Engineer: The surface in question is an exposed strand edge and its flanking helix and loops on a bacterial N-acetyltransferase, covered by an 88-residue minibinder.

Target: MEKDYLIRLEQPADYRETEAMVREAFWNVYRPGCYEHYVLHVLRKSSEFVPQLNLVMEKGHQIIGQICFVKAKMVDKNGNEVPVLTFGPLSIAPAYQRKGYGKKLLDYGIAQARKWGALYYALKVT

Starting binder: MDFELSALAEPGRVLRILFIRRRDGSITVRYATDEEGVRALADAARRAAERGETFLVIDYDLPKSEEELEEALEEAREQAERVFAALE

Backbone model:
């Protein structure tokens, strides 16, 4: 096995490091500063948060990636709800960006979501 | 920003693109930027689910030009093909 990274569930002891990495990944990218680390902080408390799909990517004893999934719904013309699974920020530490780690983490997360029982998906691109 | 994840982003605030993988393996695409269109996409997604078909929704910030719209659609198609491949 040639890979030297690990994808695993985030643990509470990781929260500060994960949020710091997310802040760095988004800092000044879309706006002066960022709030994506705060979004993650709040999402973990939501009843729609899926803790079984709250993943981090670890390399060299540091967190270099993060993805989490949240239950959501679409509403049609008649008010009928269509359940979907979304993900919040997908973050890769700046030093590891554009090297394929984001794709690996997303693909792993989608595969885990399928095993968890997700049938339909929604993504937000920013 | 999107603290309303239980009902996805508000209609009229995003470009929403719906991909449906049909039973024959083909992928259809529709998109909308206004409330009526977004609700029609949800209806189409529900009907696809009732037929046993898989769907994926991708949201973008509202494009500011036709060029941005076309770039978003092309990027979204690539993403959809990758996600559908990962689902088998």
């Amino acid at each position: 096995m040639e890979k030297d990274y690990l994808i695993r569930l985030e643990q509470p002891a990781d929260y500060r490091e994960t949020e710091a990495m997310v802040r760095e990944a988004f800092w000044n990218v879309y706006r002066p500063g960022c709030y994506e680390h705060y979004v993650l902080h709040v999402l973990r408390k939501s009843s729609e948060f899926v803790p079984q799909l709250n993943l981090v990517m670890e390399k060299g004893h540091q967190i270099i990636g993060q993805i989490c999934f949240v239950k959501a719904k679409m509403v049609d013309k008649n008010g009928n709800e269509v359940p979907v699974l979304t993900f919040g920020p997908l973050s890769i530490a700046p030093a590891y960006q554009r090297k394929g780690y984001g794709k690996k983490l997303l693909d792993y997360g989608i595969a885990q979501a399928r095993k968890w029982g997700a049938l339909y998906y929604a993504l937000k691109v920013t | 920003m999107d603290f309303e994840l239980s009902a996805l982003a508000e209609p009229g605030r995003v470009l929403r693109i719906l991909f449906i993988r049909r039973r024959d393996g083909s992928i259809t695409v529709r998109y909308a930027t206004d409330e009526e269109g977004v609700r029609a996409l949800a209806d189409a997604a529900r009907r696809a689910a009732e037929r046993g078909e898989t769907f994926l929704v991708i949201d973008y910030d509202l494009p500011k030009s036709e060029e941005e719209l076309e770039e978003a659609l092309e990027e979204a198609r690539e993403q959809a093909e990758r996600v559908f491949a990962a689902l088998e």

How do they meet?

Analyst: The binder's third strand pairs with target Y121, L123 and V125. Its second helix lies against target D76, and its third against the target helix spanning K103 to R114. Structures and binding effects alike are computed, not measured. Each design is compared with the parent, the best so far.

Engineer: What does D to I at position 59 of the binder do? That strand residue pairs with target L123 and V125 and touches K124.

Analyst: It is predicted to impair binding. Isoleucine keeps those contacts, but binder F55 loses target M74 and binder I58 loses target L123. Aspartate may better suit the neighboring lysine.

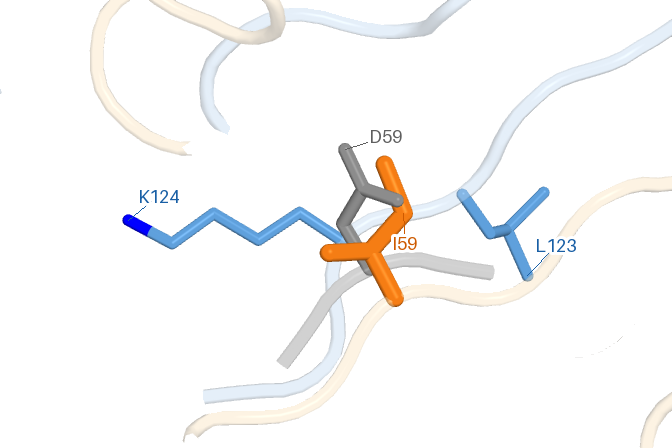
D to I at position 59, with the old side chain gray, the new orange, and target L123 and K124 blue. Throughout, dashed lines are the polar contacts of just the one model drawn; the text follows the consensus of the predictions, so the two can differ.

Engineer: Take V to E at position 57 with R to E at position 82. The strand valine rests on target M74 and A122; the arginine, in helix three, touches target K103 and salt-bridges D107.

Analyst: Predicted binding is far weaker, and no reliable pose emerges. Burying a charge and placing an acid beside target D107 could both contribute.

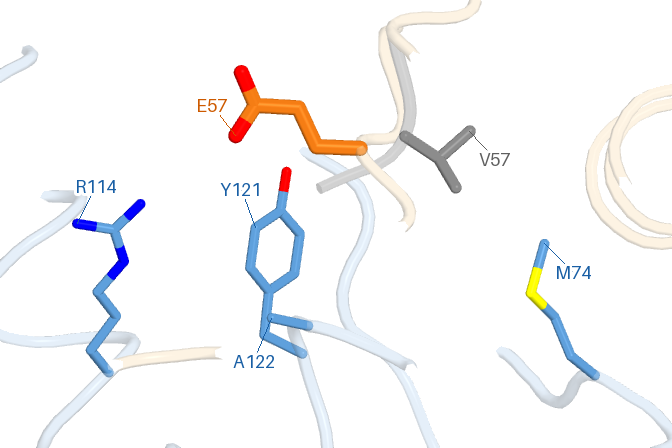
V to E at position 57, with target M74, R114, Y121 and A122.

Engineer: And R to L at position 39 with E to K at position 75? The arginine, in helix two, contacts target D76 and K77; the glutamate, in helix three, grazes target V125.

Analyst: The prediction hardly moves. Leucine keeps both contacts and lysine finds no steady partner, so neither original charge seems essential.

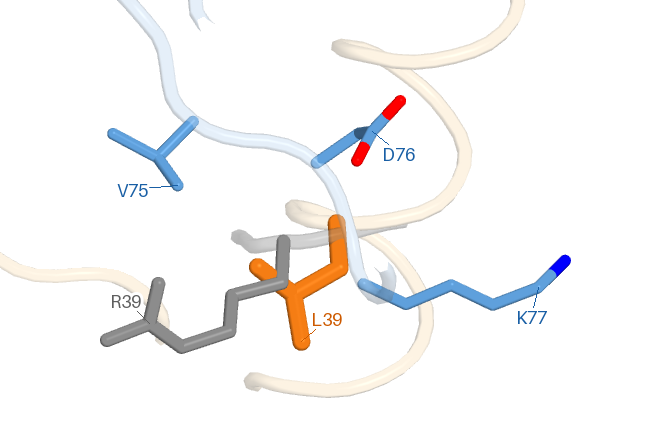
R to L at position 39, beside target V75, D76 and K77.

Engineer: What about Q to L at position 79, where helix three just brushes target L106?

Analyst: This design comes out ahead in the prediction and becomes the parent. Leucine settles against target L123, probably suiting that hydrophobic patch better than a polar amide.

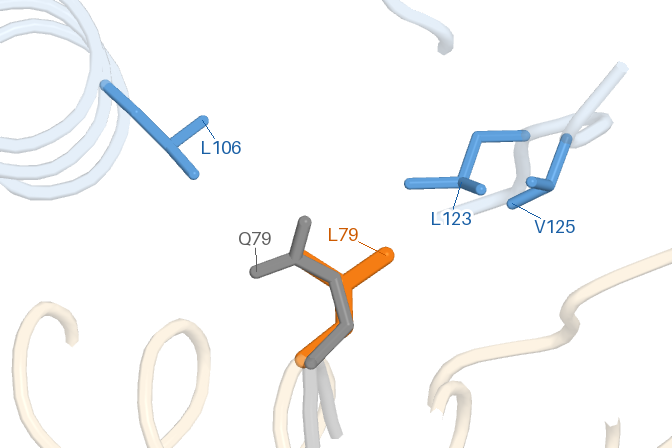
Q to L at position 79, near target L106, L123 and V125.

Engineer: Consider V to W at position 57, the valine against target M74 and A122.

Analyst: It is predicted to diminish binding sharply, leaving the binder's placement uncertain. Tryptophan is likely too bulky to fit while the strands stay paired.

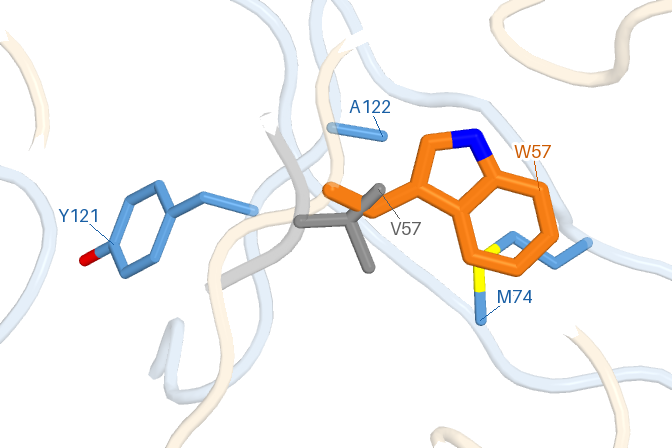
V to W at position 57, with target M74, Y121 and A122.

Engineer: How about T to P at position 54 with F to Y at position 55? The loop threonine skims target L119; the strand phenylalanine sits among target M74, V82, V84 and Y120.

Analyst: Predicted binding is much stronger, and both mutations carry forward. Proline rests on target L119, while tyrosine hydrogen-bonds to the backbone of target P83 and extends the strand pairing to L119. Proline may steady the strand's entrance, but this design cannot apportion credit.

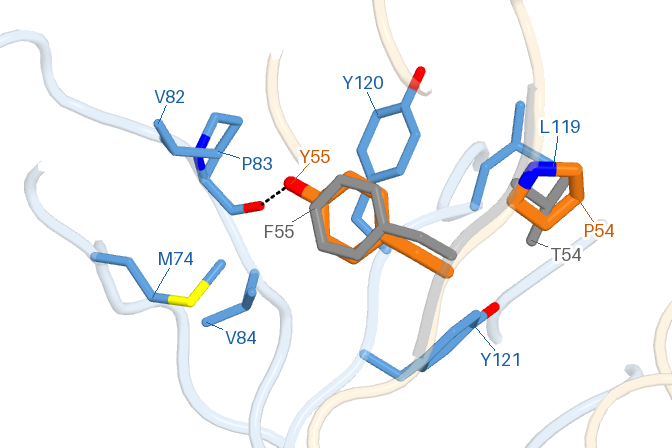
T to P at position 54 and F to Y at position 55, with target P83, L119 and Y120.

Engineer: What follows from Y to V at position 60, a strand residue lying on target V125?

Analyst: The design falls far behind in the prediction. Valine scarcely reaches target V125, and binder D61 loses its salt bridge to target K124. The large ring probably supports this end of the strand.

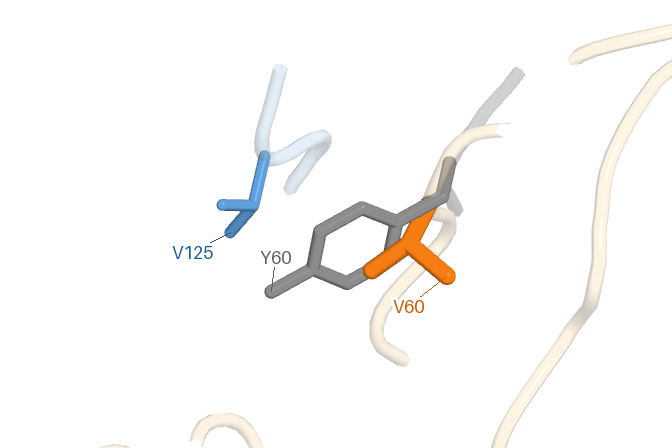
Y to V at position 60, beside target V125.

Engineer: Take F to V at position 3 with D to P at position 59. The phenylalanine, in helix one, touches target L90, L123 and V125; the aspartate's backbone pairs with the latter two.

Analyst: Together they are predicted to impair binding severely, with no dependable pose. Proline lacks the amide hydrogen used in strand pairing, a plausible cause, though losing the ring may also matter.

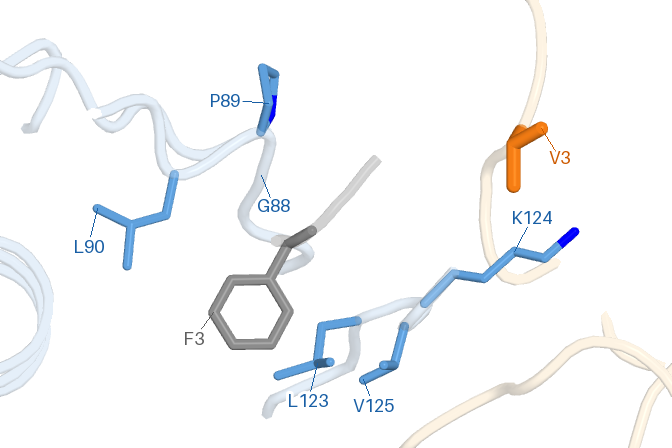
F to V at position 3, overlaid on the parent's pose, with target L90, L123 and V125.

Engineer: And D to L at position 2, in helix one, lightly touching target V29, Y30, V125 and T126?

Analyst: Predicted binding is about the same. Leucine meets target A25, F26, V29 and S91, and the contacts don't explain why that brings no gain.

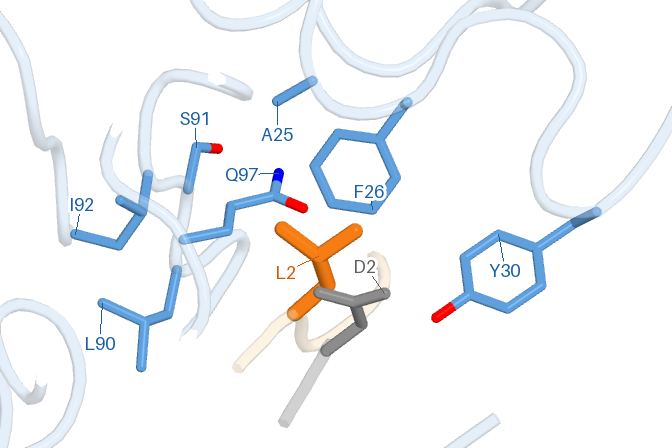
D to L at position 2, near target A25, F26, Y30 and S91.

Engineer: What of M to I at position 1 with L to S at position 79? The terminal methionine has no stable contact, and the leucine leans on target L123.

Analyst: The pair comes out behind in the prediction. Neither new residue holds a target contact. Given the earlier result at binder position 79, losing leucine is the likelier cause.

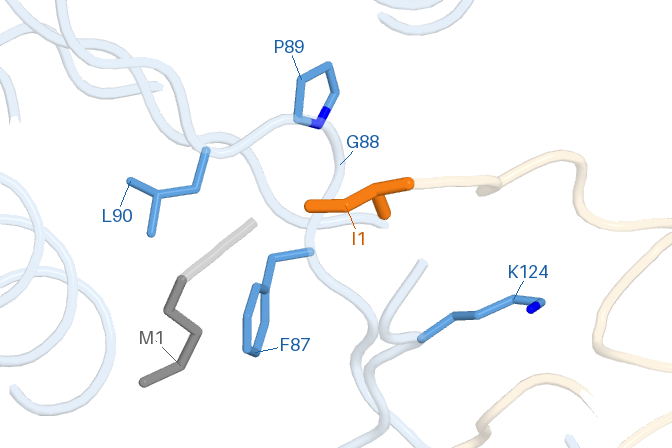
M to I at position 1, with the parent overlaid on the new pose near target F87, L90 and K124.

Engineer: Consider R to K at position 46 with L to D at position 87. The arginine, in helix two, salt-bridges target D76 and touches V82; the leucine, in helix three, contacts target I110, R114 and Y121.

Analyst: Predicted binding is weaker. Lysine preserves the arginine's contacts, whereas aspartate trades the leucine's packing for a salt bridge to target R114. That trade is probably the cost, though neither mutation is isolated.

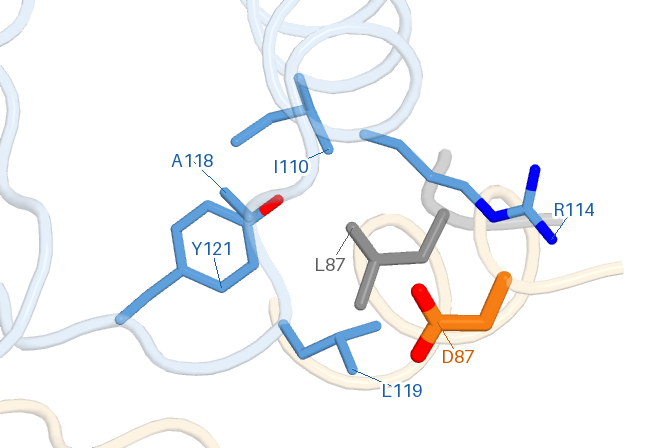
L to D at position 87, with target I110, R114 and Y121.

Engineer: How about D to S at position 43 with Y to F at position 55? The aspartate, in helix two, sits against target D76; the tyrosine bonds to target P83 and touches Y120.

Analyst: They are predicted to improve binding, giving a new parent. Serine hydrogen-bonds to the backbone of target K77. Phenylalanine gives up target P83 but regains M74 and V84, keeping the extended pairing. Less charge repulsion, better hydrophobic packing or both may be responsible.

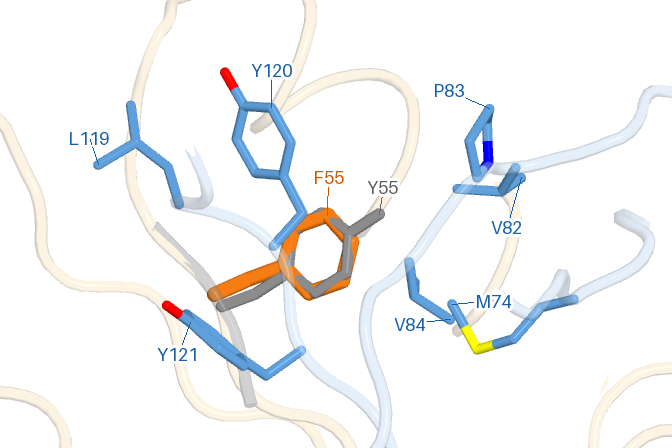
Y to F at position 55, among target M74, P83, V84 and Y120.

Engineer: What does E to W at position 75 do, where glutamate only grazes target V125?

Analyst: It comes out level in the prediction. Tryptophan makes fuller contact with that valine, apparently to little effect.

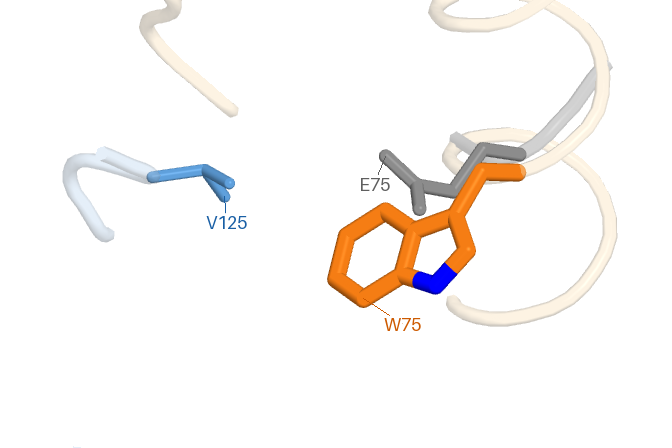
E to W at position 75, beside target V125.

Engineer: And L to I at position 8 with S to D at position 43? The leucine, in helix one, touches target A122 and L123, and the serine bonds to target K77.

Analyst: Predicted binding barely changes, so the parent stays. Isoleucine contacts target A72, M74, T86 and A122, while aspartate again faces the like charge of target D76. Either the effects cancel or both are small.

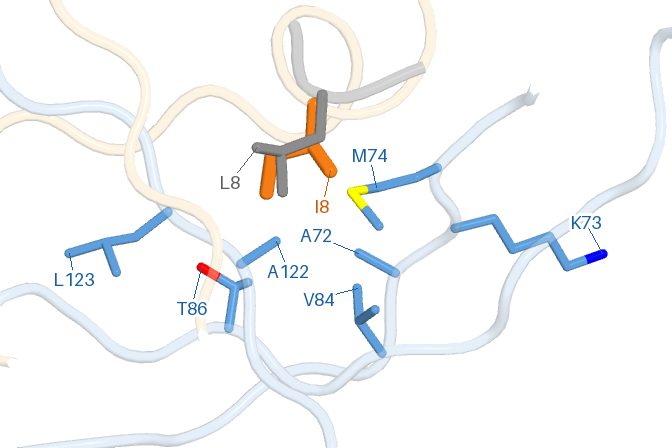
L to I at position 8, with target A72, M74, T86, A122 and L123.

Engineer: Take R to E at position 46, where arginine bridges to target D76 and touches N80 and V82.

Analyst: This is predicted to diminish binding. Glutamate still touches target N80 and V82, but it puts a negative charge beside D76, and the pose shifts. Repulsion replacing attraction is the likely reason.

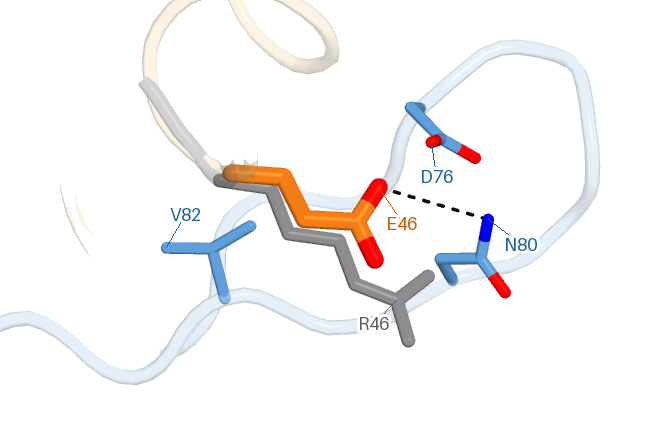
R to E at position 46, near target D76, N80 and V82.

Engineer: What about L to M at position 79 with R to L at position 82? The leucine meets target L123; the arginine lies along target K103 and L106 and salt-bridges D107.

Analyst: The design roughly ties with the parent in the prediction. Methionine reaches target F87 and L106, and the new leucine keeps target K103 and L106. New packing, or less repulsion from that lysine, may offset the lost bridge.

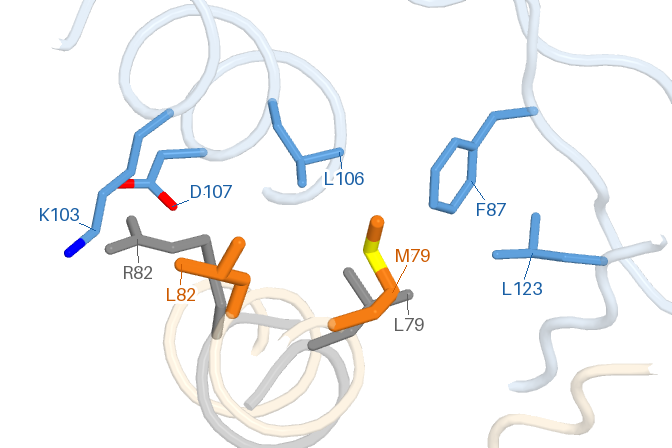
L to M at position 79 and R to L at position 82, with target F87, K103, L106, D107 and L123.

Engineer: And L to P at position 8, the leucine on target A122 and L123?

Analyst: Predicted binding holds about steady. Proline makes no lasting contact and binder A9 loses its backbone bond to target K73, but binder F3 picks up target F87 and L123. Helix one seems able to rearrange.

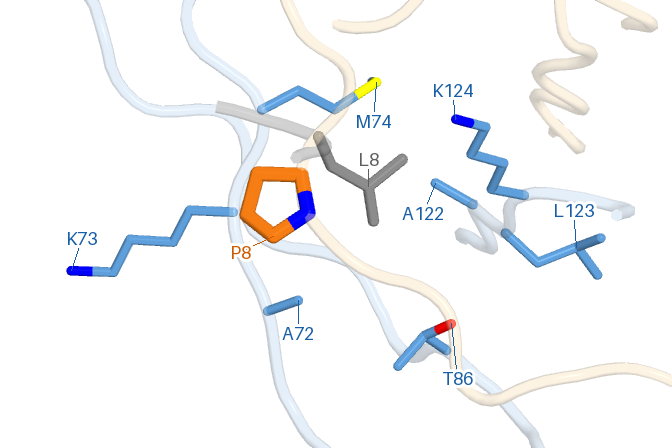
L to P at position 8, near target K73, A122 and L123.

Engineer: Consider R to S at position 82 with V to I at position 83. In helix three, the arginine bridges to target D107 and the valine touches target I110.

Analyst: The prediction is essentially unchanged. Serine hydrogen-bonds to target D107, and isoleucine spans target F87 and I110, again suggesting that this salt bridge is replaceable.

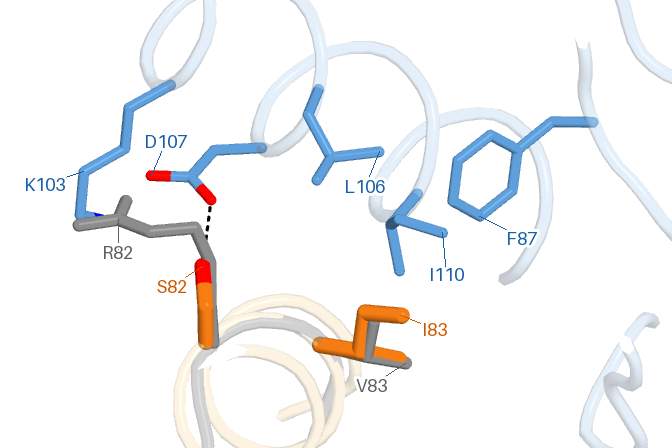
R to S at position 82 and V to I at position 83, with target F87, D107 and I110.

Engineer: Which design is best overall?

Analyst: The one carrying D to S at position 43, T to P at position 54 and Q to L at position 79, with phenylalanine back at 55. Its predicted binding is far stronger than the start's, with a confidently modelled interface.

Its sequence: MDFELSALAEPGRVLRILFIRRRDGSITVRYATDEEGVRALASAARRAAERGEPFLVIDYDLPKSEEELEEALEEARELAERVFAALE

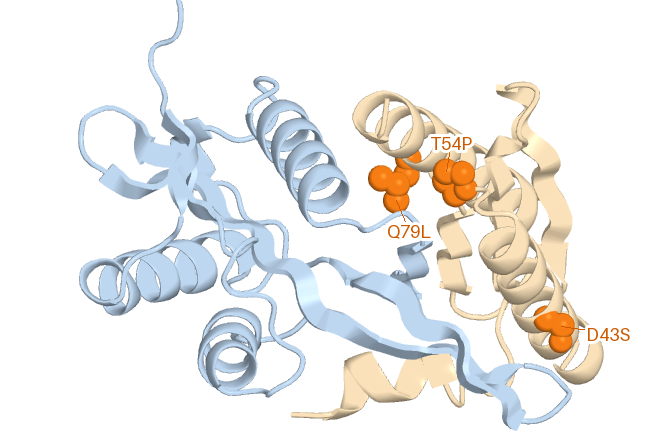
The whole complex, target pale blue and binder pale orange, with side chains that differ from the start as orange spheres.

Engineer: So what does this target want from a binder?

Analyst: The predictions favor a strand paired along target L119 to V125. On the binder, that means proline at 54 leading into an aromatic at 55, a compact hydrophobic side chain at 57, aspartate at 59 and a large ring at 60. Helix two does best with a positive residue at 46 facing target D76, and perhaps a neutral one at 43. Helix three favors hydrophobic residues at 79, against target L123, and probably at 87, against target I110 and Y121.

On the binder, the predictions argue against bulk at 57, isoleucine at 59, valine at 60 and an acid at 46. Paired mutations also cast suspicion on acids at 57 and 87, proline at 59 and serine at 79. Positions 2, 8, 39 and 75 look tolerant, as does 82 for uncharged replacements, and extra contacts there need not strengthen predicted binding.